The target is a DUF3305 domain-containing protein from Gammaproteobacteria. Its site combines an acidic stretch with a neighboring surface of aliphatic and aromatic side chains, spread over helices, strands and loops.

Target sequence: MQQLDEHKLLQKDESIWPIAFRLVSEEKQVGRWTTLSWTIEDVVLYDQDRVHEIDESKGSYERLLTLYRDERTDYRFNLSSQDPHLFIVCEEENEQLSPLLITAAQSVASSYMDGDYQVLHIKTPLPVQAWMEAFIGRHGELIEFKRKRCKDKKGRSSGN

The starting binder is a 117-residue nanobody: QVQLQESGGGLVQPGGSLRLSCAASGSSIRLYRVGWYRQAPGKQREPVAISATPTYLTYAEPVKGRFTISRDNAQNKVYLQMNSLKPEDTAVYYCWLRNRITVEESWGQGTQVTVSS

In silico complex, binder last:
């Protein structure tokens, strides 16, 4: 059982939002076979007043939703859809699923569809949608057009 | 902890080509955003090419069409093919990784590329 150490937890900023959630399985019949179906439940966005226990042995996780400047085209595509989603890429081992990462970029999630991964979706919460819009607005010139970084904010999470 | 070692820099004439290589050790690069940055004398370090995934590639405008980033997840290496080199491409080139889970960055020591006749 591993909990996030409090001094390792990143706080929300302009490009990082910690998100807690549960992975839940249930058995389904597919023809004559029984298989596991996985969903994401109990999504909680970081709030500095949050009281939250993360117990991965009980299927509770926290991952960092991180925005990167070079992925902005995917964020715009996401936000323009009828039903914006976040993608949680999970590893499957011995019929157990564990989340690897969370992303707002469909192209990133799609790169994991080639093997031992399963991609789960959650609706993008309205506060997260507004946050993504603000990120695009701050960096709204085309990718790499601003080769010299202007100081808009500190806390660079997108490597650029 | 991921460690990075660049190679392939050197002196080349304008119009020439170089291929930079970055060997990563300590972890698989599949989980990382990887890329190349450069720093010319007197200037700030700037991004050149970023591979968010093996197929999601982004380039700085001055190098589009001339540079190609690629990676070899099996050998744990990142490459930058630089064609049609110009004097303004002269810089120290740095391999860079960013962990998608922890958001921590790792940098190589840099390799000098000099484009001069």
């Amino acid at each position: 059982m591993q909990q996030l150490d409090e001094h390792k937890l990143l706080q929300k900023d302009e490009s990082i939002w910690p998100i807690a959630f549960r992975l839940v399985s249930e058995e389904k019949q597919v023809g004559r076979w029984t298989t596991l179906s996985w969903t994401i439940e109990d999504v909680v966005l970081y709030d500095q007043d949050r009281v939250h226990e993360i117990d991965e042995s009980k299927g509770s996780y926290e991952r960092l939703l991180t925005l990167y400047r070079d992925e902005r085209t995917d964020y715009r595509f996401n936000l323009s859809s009828q039903d914006p989603h976040l993608f949680i890429v999970c590893e499957e081992e011995n019929e157990q699923l564990s989340p690897l990462l969370i992303t707002a970029a469909q192209s990133v999630a799609s790169s994991y569809m080639d093997g031992d991964y399963q991609v789960l979706h959650i609706k993008t919460p309205l506060p997260v949608q507004a946050w993504m819009e603000a990120f695009i607005g701050r960096h709204g010139e085309l990718i790499e057009f601003k080769r010299k970084r202007c100081k808009d904010k500190k806390g660079r999470s997108s490597g650029n | 902890q991921v460690q990075l070692q660049e190679s392939g820099g050197g002196l080349v004439q304008p119009g020439g080509s170089l291929r930079l290589s970055c060997a990563a050790s300590g972890s698989s690069i599949r989980l990382y955003r990887v890329g190349w940055y450069r720093q010319a004398p007197g200037k700030q370090r700037e991004p050149v090419a970023i591979s968010a995934t093996p197929t999601y590639l982004t380039y700085a405008e001055p190098v589009k069409g001339r540079f190609t980033i690629s990676r070899d997840n099996a050998q744990n290496k990142v490459y930058l093919q630089m064609n049609s080199l110009k004097p303004e491409d002269t810089a120290v080139y740095y391999c860079w990784l960013r962990n998608r889970i922890t958001v921590e960055e790792s940098w190589g020591q840099g390799t000098q590329v000099t484009v001069s006749s």

Nothing here has been measured: every structure and every effect on binding is a computed prediction. Numbering is sequential along each chain, with no antibody scheme applied.

At the start, binder residues R33, Y56, T58 and R100 face the target's acidic stretch of D70, E71 and D74. Binder T53 rests against target V108 and S111, while binder L31 and I101 meet target L100. Each variant is made from the best design so far, the incumbent, and compared with it.

## Variant 1: position 32

The variant with Y to S at position 32, in CDR1, is predicted to bind the target far better, and becomes the incumbent. Neither side chain holds a steady target contact. The binder shifts its pose, and its V103 leaves target T66. Removing a bulky ring may let the loops settle more favorably, but the contacts do not explain the gain.

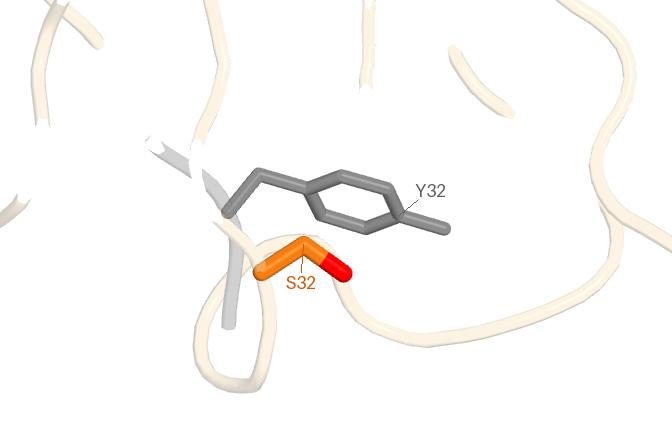
Y to S at position 32, old side chain gray and new one orange; target residues, blue in close-ups, are too distant to appear here. In every panel, a dashed line is a polar contact in that particular model; the discussion ignores those that don't recur across predictions.

## Variant 2: position 98

Set against the incumbent, the variant with R to H at position 98, in CDR3, is a stronger predicted binder, and is carried forward. Both residues lie against target Y68, although the pose moves. Histidine is shorter than arginine and usually uncharged, so the benefit may come from shedding length or charge.

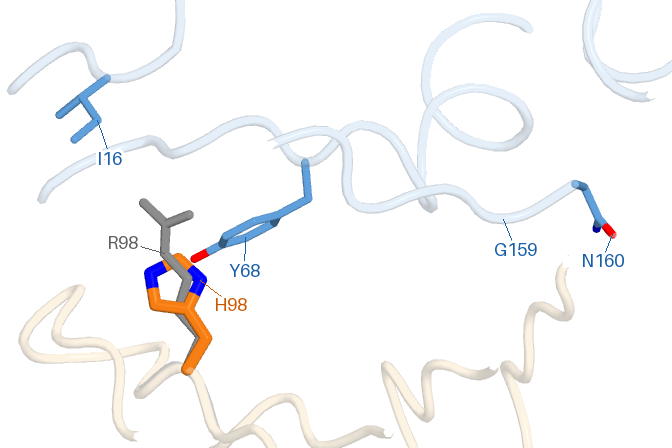
R to H at position 98, with target I16, Y68, G159 and N160.

## Variant 3: position 53

In this binder, T to Q at position 53 sharply reduces predicted binding, so T53 stays. Either residue at this CDR2 position touches target V108 and S111. As the pose shifts, binder H98 gains a hydrogen bond to target Y68, but binder I50 and Y56 lose their packing against target D70 and S107, respectively. The longer glutamine plausibly pushes CDR2 out of a close fit.

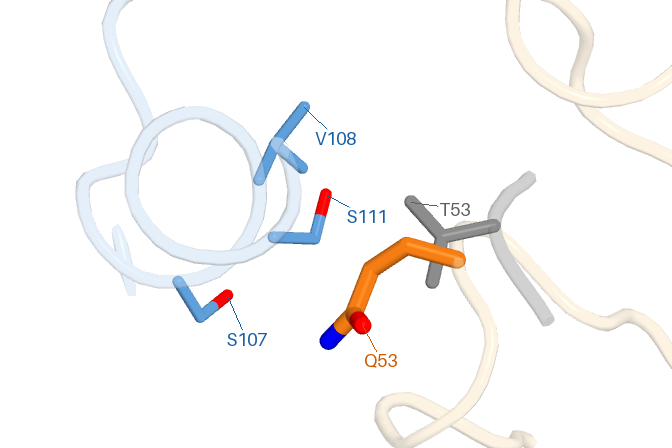
T to Q at position 53, with target S107, V108 and S111.

## Variant 4: position 30

For R to W at position 30, the predicted outcome is a large loss of affinity, and the mutation is dropped. In the incumbent, this CDR1 arginine lies against target Y117 and makes a backbone hydrogen bond to target Y112. Tryptophan touches both tyrosines, but the hydrogen bond disappears, the pose changes and binder V103 leaves target L64. A rigid ring may be harder to accommodate here than a flexible, charged chain.

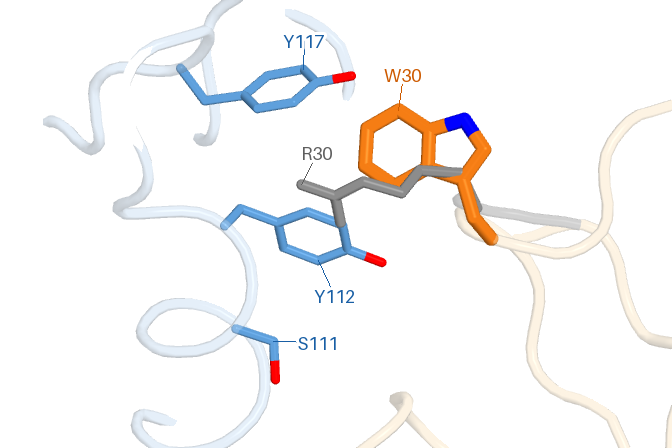
R to W at position 30, with target S111, Y112 and Y117.

## Variant 5: positions 52 and 53

Predicted affinity following A to G at position 52 and T to I at position 53 turns out much lower, and neither is kept. Glycine gives up alanine's contact with target E71, while isoleucine retains target V108 and S111 and adds S107. The pose shifts and contacts are traded: binder Y56, for example, gains packing against target D70 but loses it against D74. A looser backbone, added bulk or both could be responsible.

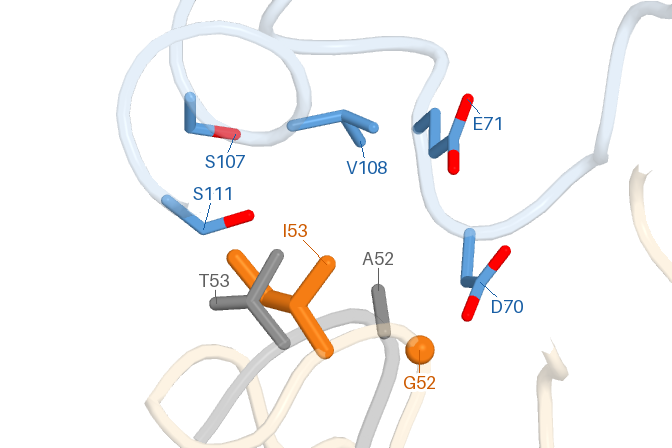
A to G at position 52 and T to I at position 53, with target D70, E71, S107, V108 and S111.

## Variant 6: positions 101 and 103

The variant with I to V at position 101 and V to L at position 103 is predicted to bind better, and becomes the incumbent. These CDR3 residues keep their respective target partners, L100 and L64, while the pose adjusts and binder R33 loses its salt bridge to target E71. Redistributing hydrophobic bulk may improve the fit against the target's strands, but neither mutation can be credited alone.

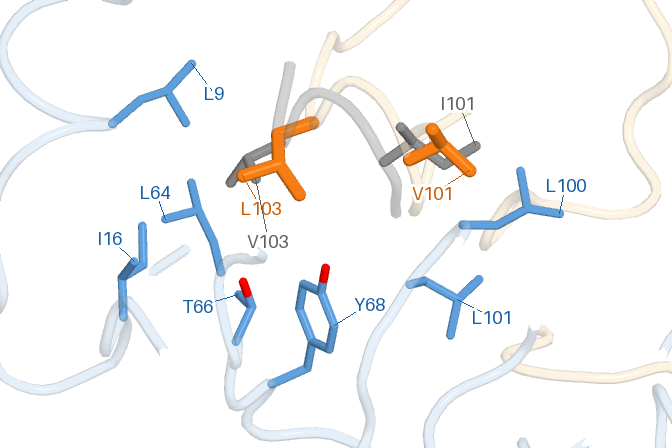
I to V at position 101 and V to L at position 103, with target residues including L64, T66, L100 and L101.

## Variant 7: position 103

Compared with the incumbent, the variant with L to G at position 103 is an equivalent binder in the model, so L103 remains. Leucine's contact with target L64 vanishes, and glycine finds no lasting replacement. That contact apparently contributes little: a side chain can touch the target without being needed.

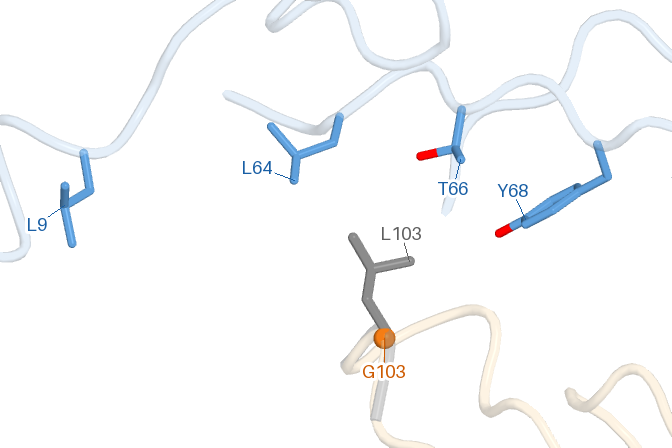
L to G at position 103, with target L9, L64, T66 and Y68.

## Variant 8: position 52

Here, A to I at position 52 reduces predicted binding and is not kept. Alanine touches target E71, whereas isoleucine reaches D70 as well, and binder I50 loses its own contact with D70. New salt bridges from binder R30 to target E91 and binder R33 to target E71 do not compensate; R30 also loses one to target D116. A branched hydrophobic group may crowd the acidic loop or screen its charges from water.

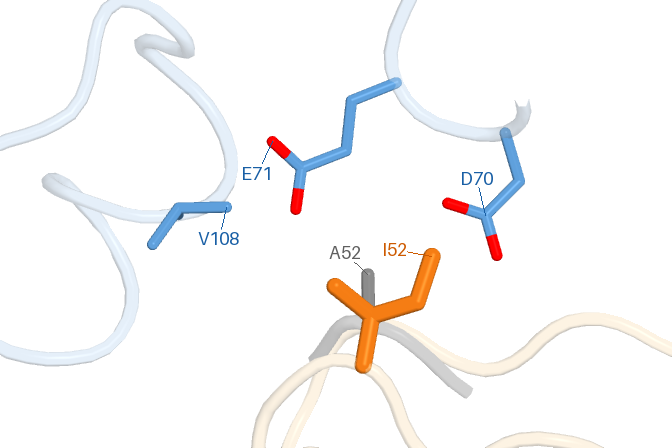
A to I at position 52, with target D70, E71 and V108.

## Variant 9: positions 52 and 100

The prediction for A to F at position 52 with R to I at position 100 is a large loss of affinity, and the incumbent stands. The variant cannot be placed reliably on the target, so its contacts are unknown. In the incumbent, A52 touches target E71, and R100 in CDR3 forms a salt bridge with that glutamate while lying against target L101 and V108. Crowding E71 and removing its charge partner could each do harm.

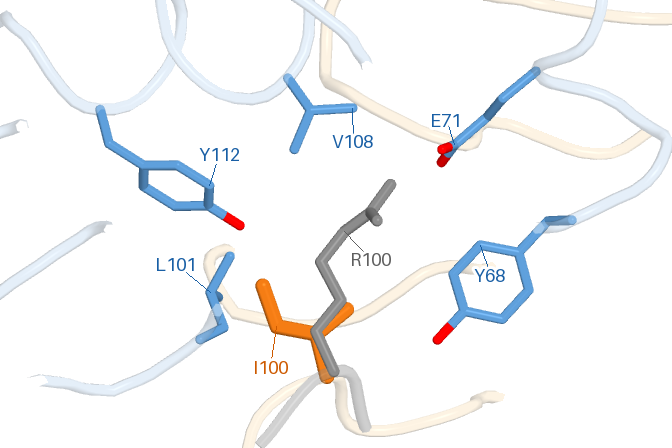
R to I at position 100, with the variant overlaid on the incumbent's pose beside target Y68, E71, L101, V108 and Y112.

## Variant 10: position 56

Computed affinity after Y to K at position 56 comes out lower, so Y56 stays. This CDR2 tyrosine lies against target E71, D74 and S107 and hydrogen-bonds to the backbone of E71 and D74. Lysine instead makes a salt bridge with target D74 and a hydrogen bond to target T73. Its charge suits the acidic surface, but seems not to make up for the ring's broad packing.

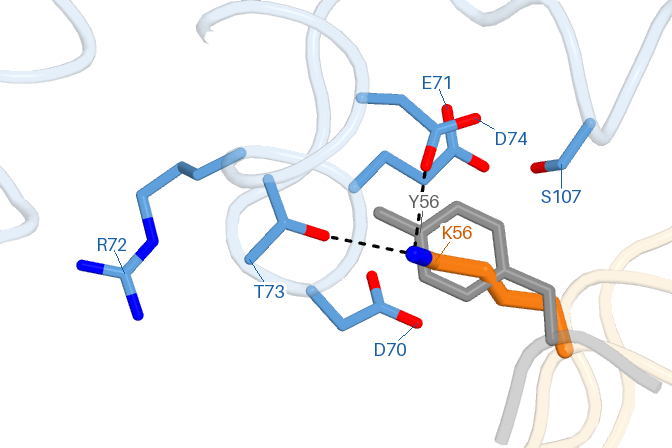
Y to K at position 56, with target D70, E71, R72, T73, D74 and S107.

## Variant 11: position 98

The variant with H to Q at position 98 is expected to bind about as well, and H98 is retained. The pose shifts, and glutamine only grazes target Y68, where histidine rested. Close packing between those two rings therefore seems dispensable.

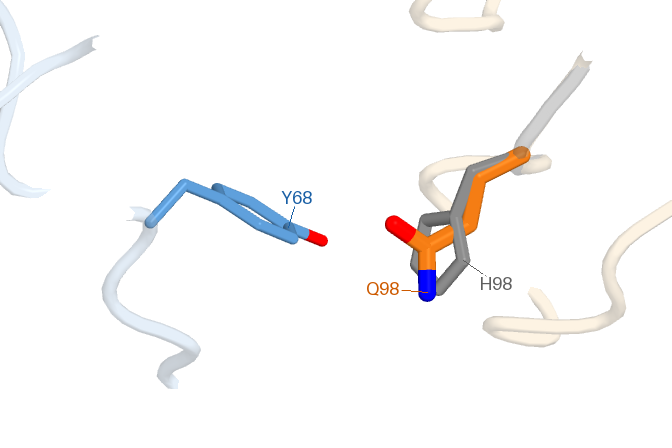
H to Q at position 98, with target Y68.

## Variant 12: position 31

Set against the incumbent, the variant with L to I at position 31 is predicted to be an equivalent binder, and is not adopted. Leucine in CDR1 sits against target L100, Y112 and Y117, which isoleucine only brushes. Contacts gained elsewhere, including binder L103 with target T66, may offset the looser fit, or that fit may matter little.

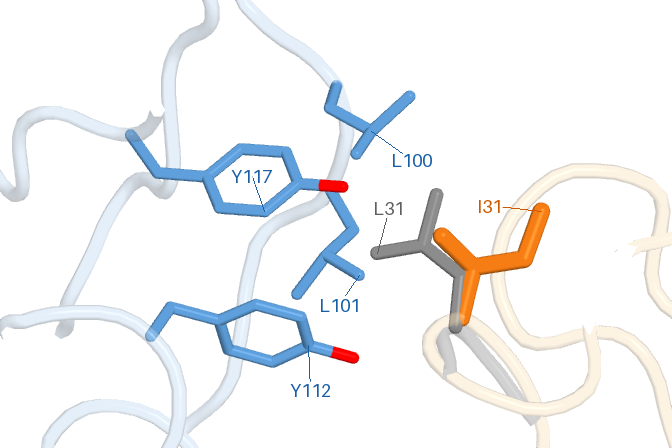
L to I at position 31, with target L100, L101, Y112 and Y117.

## Variant 13: positions 32 and 33

In this binder, S to R at position 32 together with R to E at position 33 greatly reduces predicted binding, and both are discarded. No dependable pose emerges. In the incumbent, S32 hardly reaches target Y112, while R33 lies against target Y68 and forms a salt bridge with target D70. Glutamate would probably repel that acidic loop, and arginine returns bulk to position 32, but their effects cannot be separated.

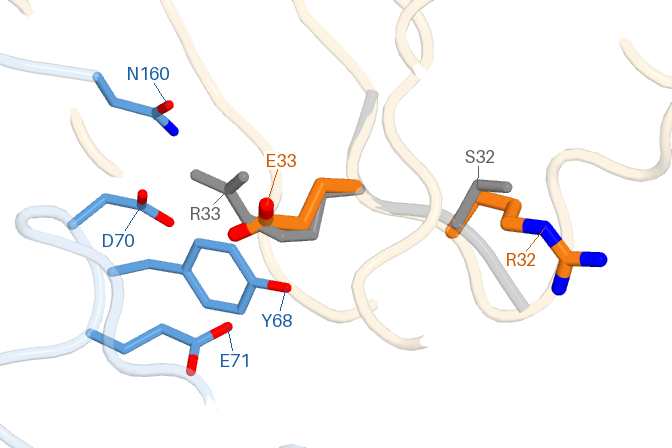
S to R at position 32 and R to E at position 33, overlaid on the incumbent's pose beside target Y68, D70, E71 and N160.

## Variant 14: position 100

For R to K at position 100, the modelled outcome is a large loss of affinity, so R100 stays. Lysine keeps the contact with target L101 and hydrogen-bonds to target Y112, but lacks arginine's salt bridge to E71 and packing against V108. The pose moves, and binder Y56 loses its hydrogen bonds to the target backbone. Positive charge alone appears insufficient; arginine's reach and flat guanidinium group probably let it serve acidic and hydrophobic partners together.

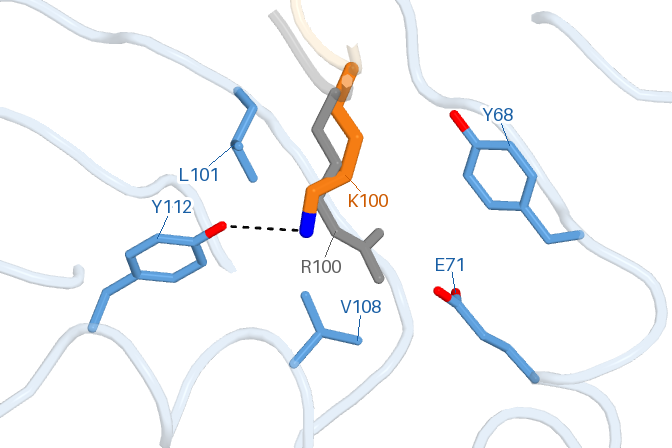
R to K at position 100, with target Y68, E71, L101, V108 and Y112.

## Variant 15: position 98

Predicted affinity following H to V at position 98 is essentially unchanged, and the incumbent stands. Valine, like glutamine, makes only glancing contact with target Y68. Since histidine, glutamine and valine fare alike, the earlier gain here more likely reflects removing arginine than anything particular to histidine.

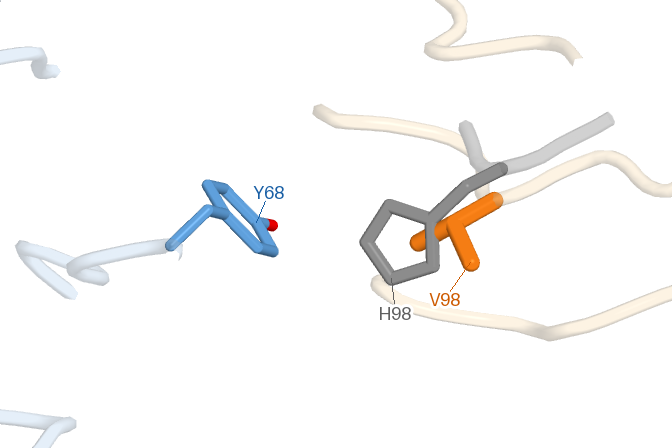
H to V at position 98, with target Y68.

## Variant 16: position 56

The variant with Y to F at position 56 is predicted to bind about as well, so tyrosine is kept. Phenylalanine loses the hydrogen bonds to the target backbone but preserves the packing against target E71, D74 and S107. Read alongside the lysine variant, this suggests that the ring matters more than its hydroxyl.

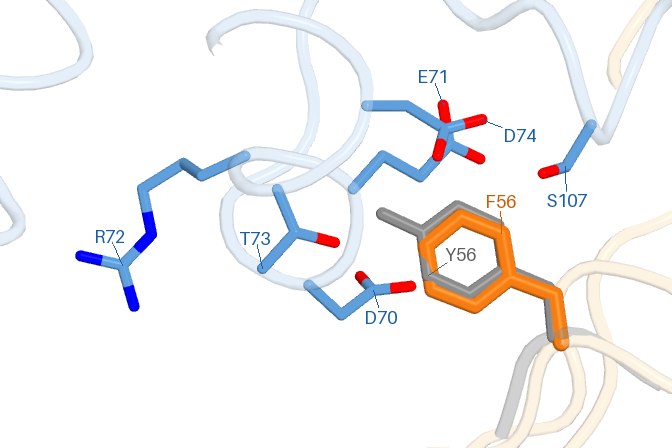
Y to F at position 56, with target D70, E71, R72, T73, D74 and S107.

## The final design and what the target wants

The best design is variant 6, which carries Y to S at position 32, R to H at position 98, I to V at position 101 and V to L at position 103. It is predicted to bind far better than the start, with a confidently modelled interface.

Final sequence: QVQLQESGGGLVQPGGSLRLSCAASGSSIRLSRVGWYRQAPGKQREPVAISATPTYLTYAEPVKGRFTISRDNAQNKVYLQMNSLKPEDTAVYYCWLHNRVTLEESWGQGTQVTVSS

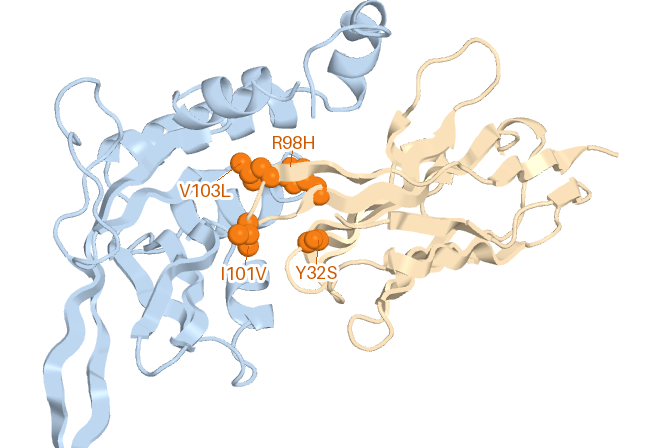
The whole final complex, target pale blue and binder pale orange, with side chains that differ from the start as orange spheres.

The predictions favor a binder that meets the acidic stretch with both charge and shape. They call for arginine at position 100, spanning target E71, L101 and V108, and an aromatic ring at 56 against target E71, D74 and S107. Lysine replaces neither. They also favor arginine over tryptophan at 30, and probably arginine at 33 beside target D70, though that position changes only as part of a pair.

Small residues are favored at binder positions 32, 52 and 53: serine, alanine and threonine, respectively. Aliphatic residues at 31 and 101 cover target L100, while 103 tolerates even glycine and 98 accepts histidine, glutamine or valine. The predictions argue against tyrosine at 32, arginine at 98, extra bulk at 52 or 53 and, more tentatively, a negative charge facing the target's acidic loop.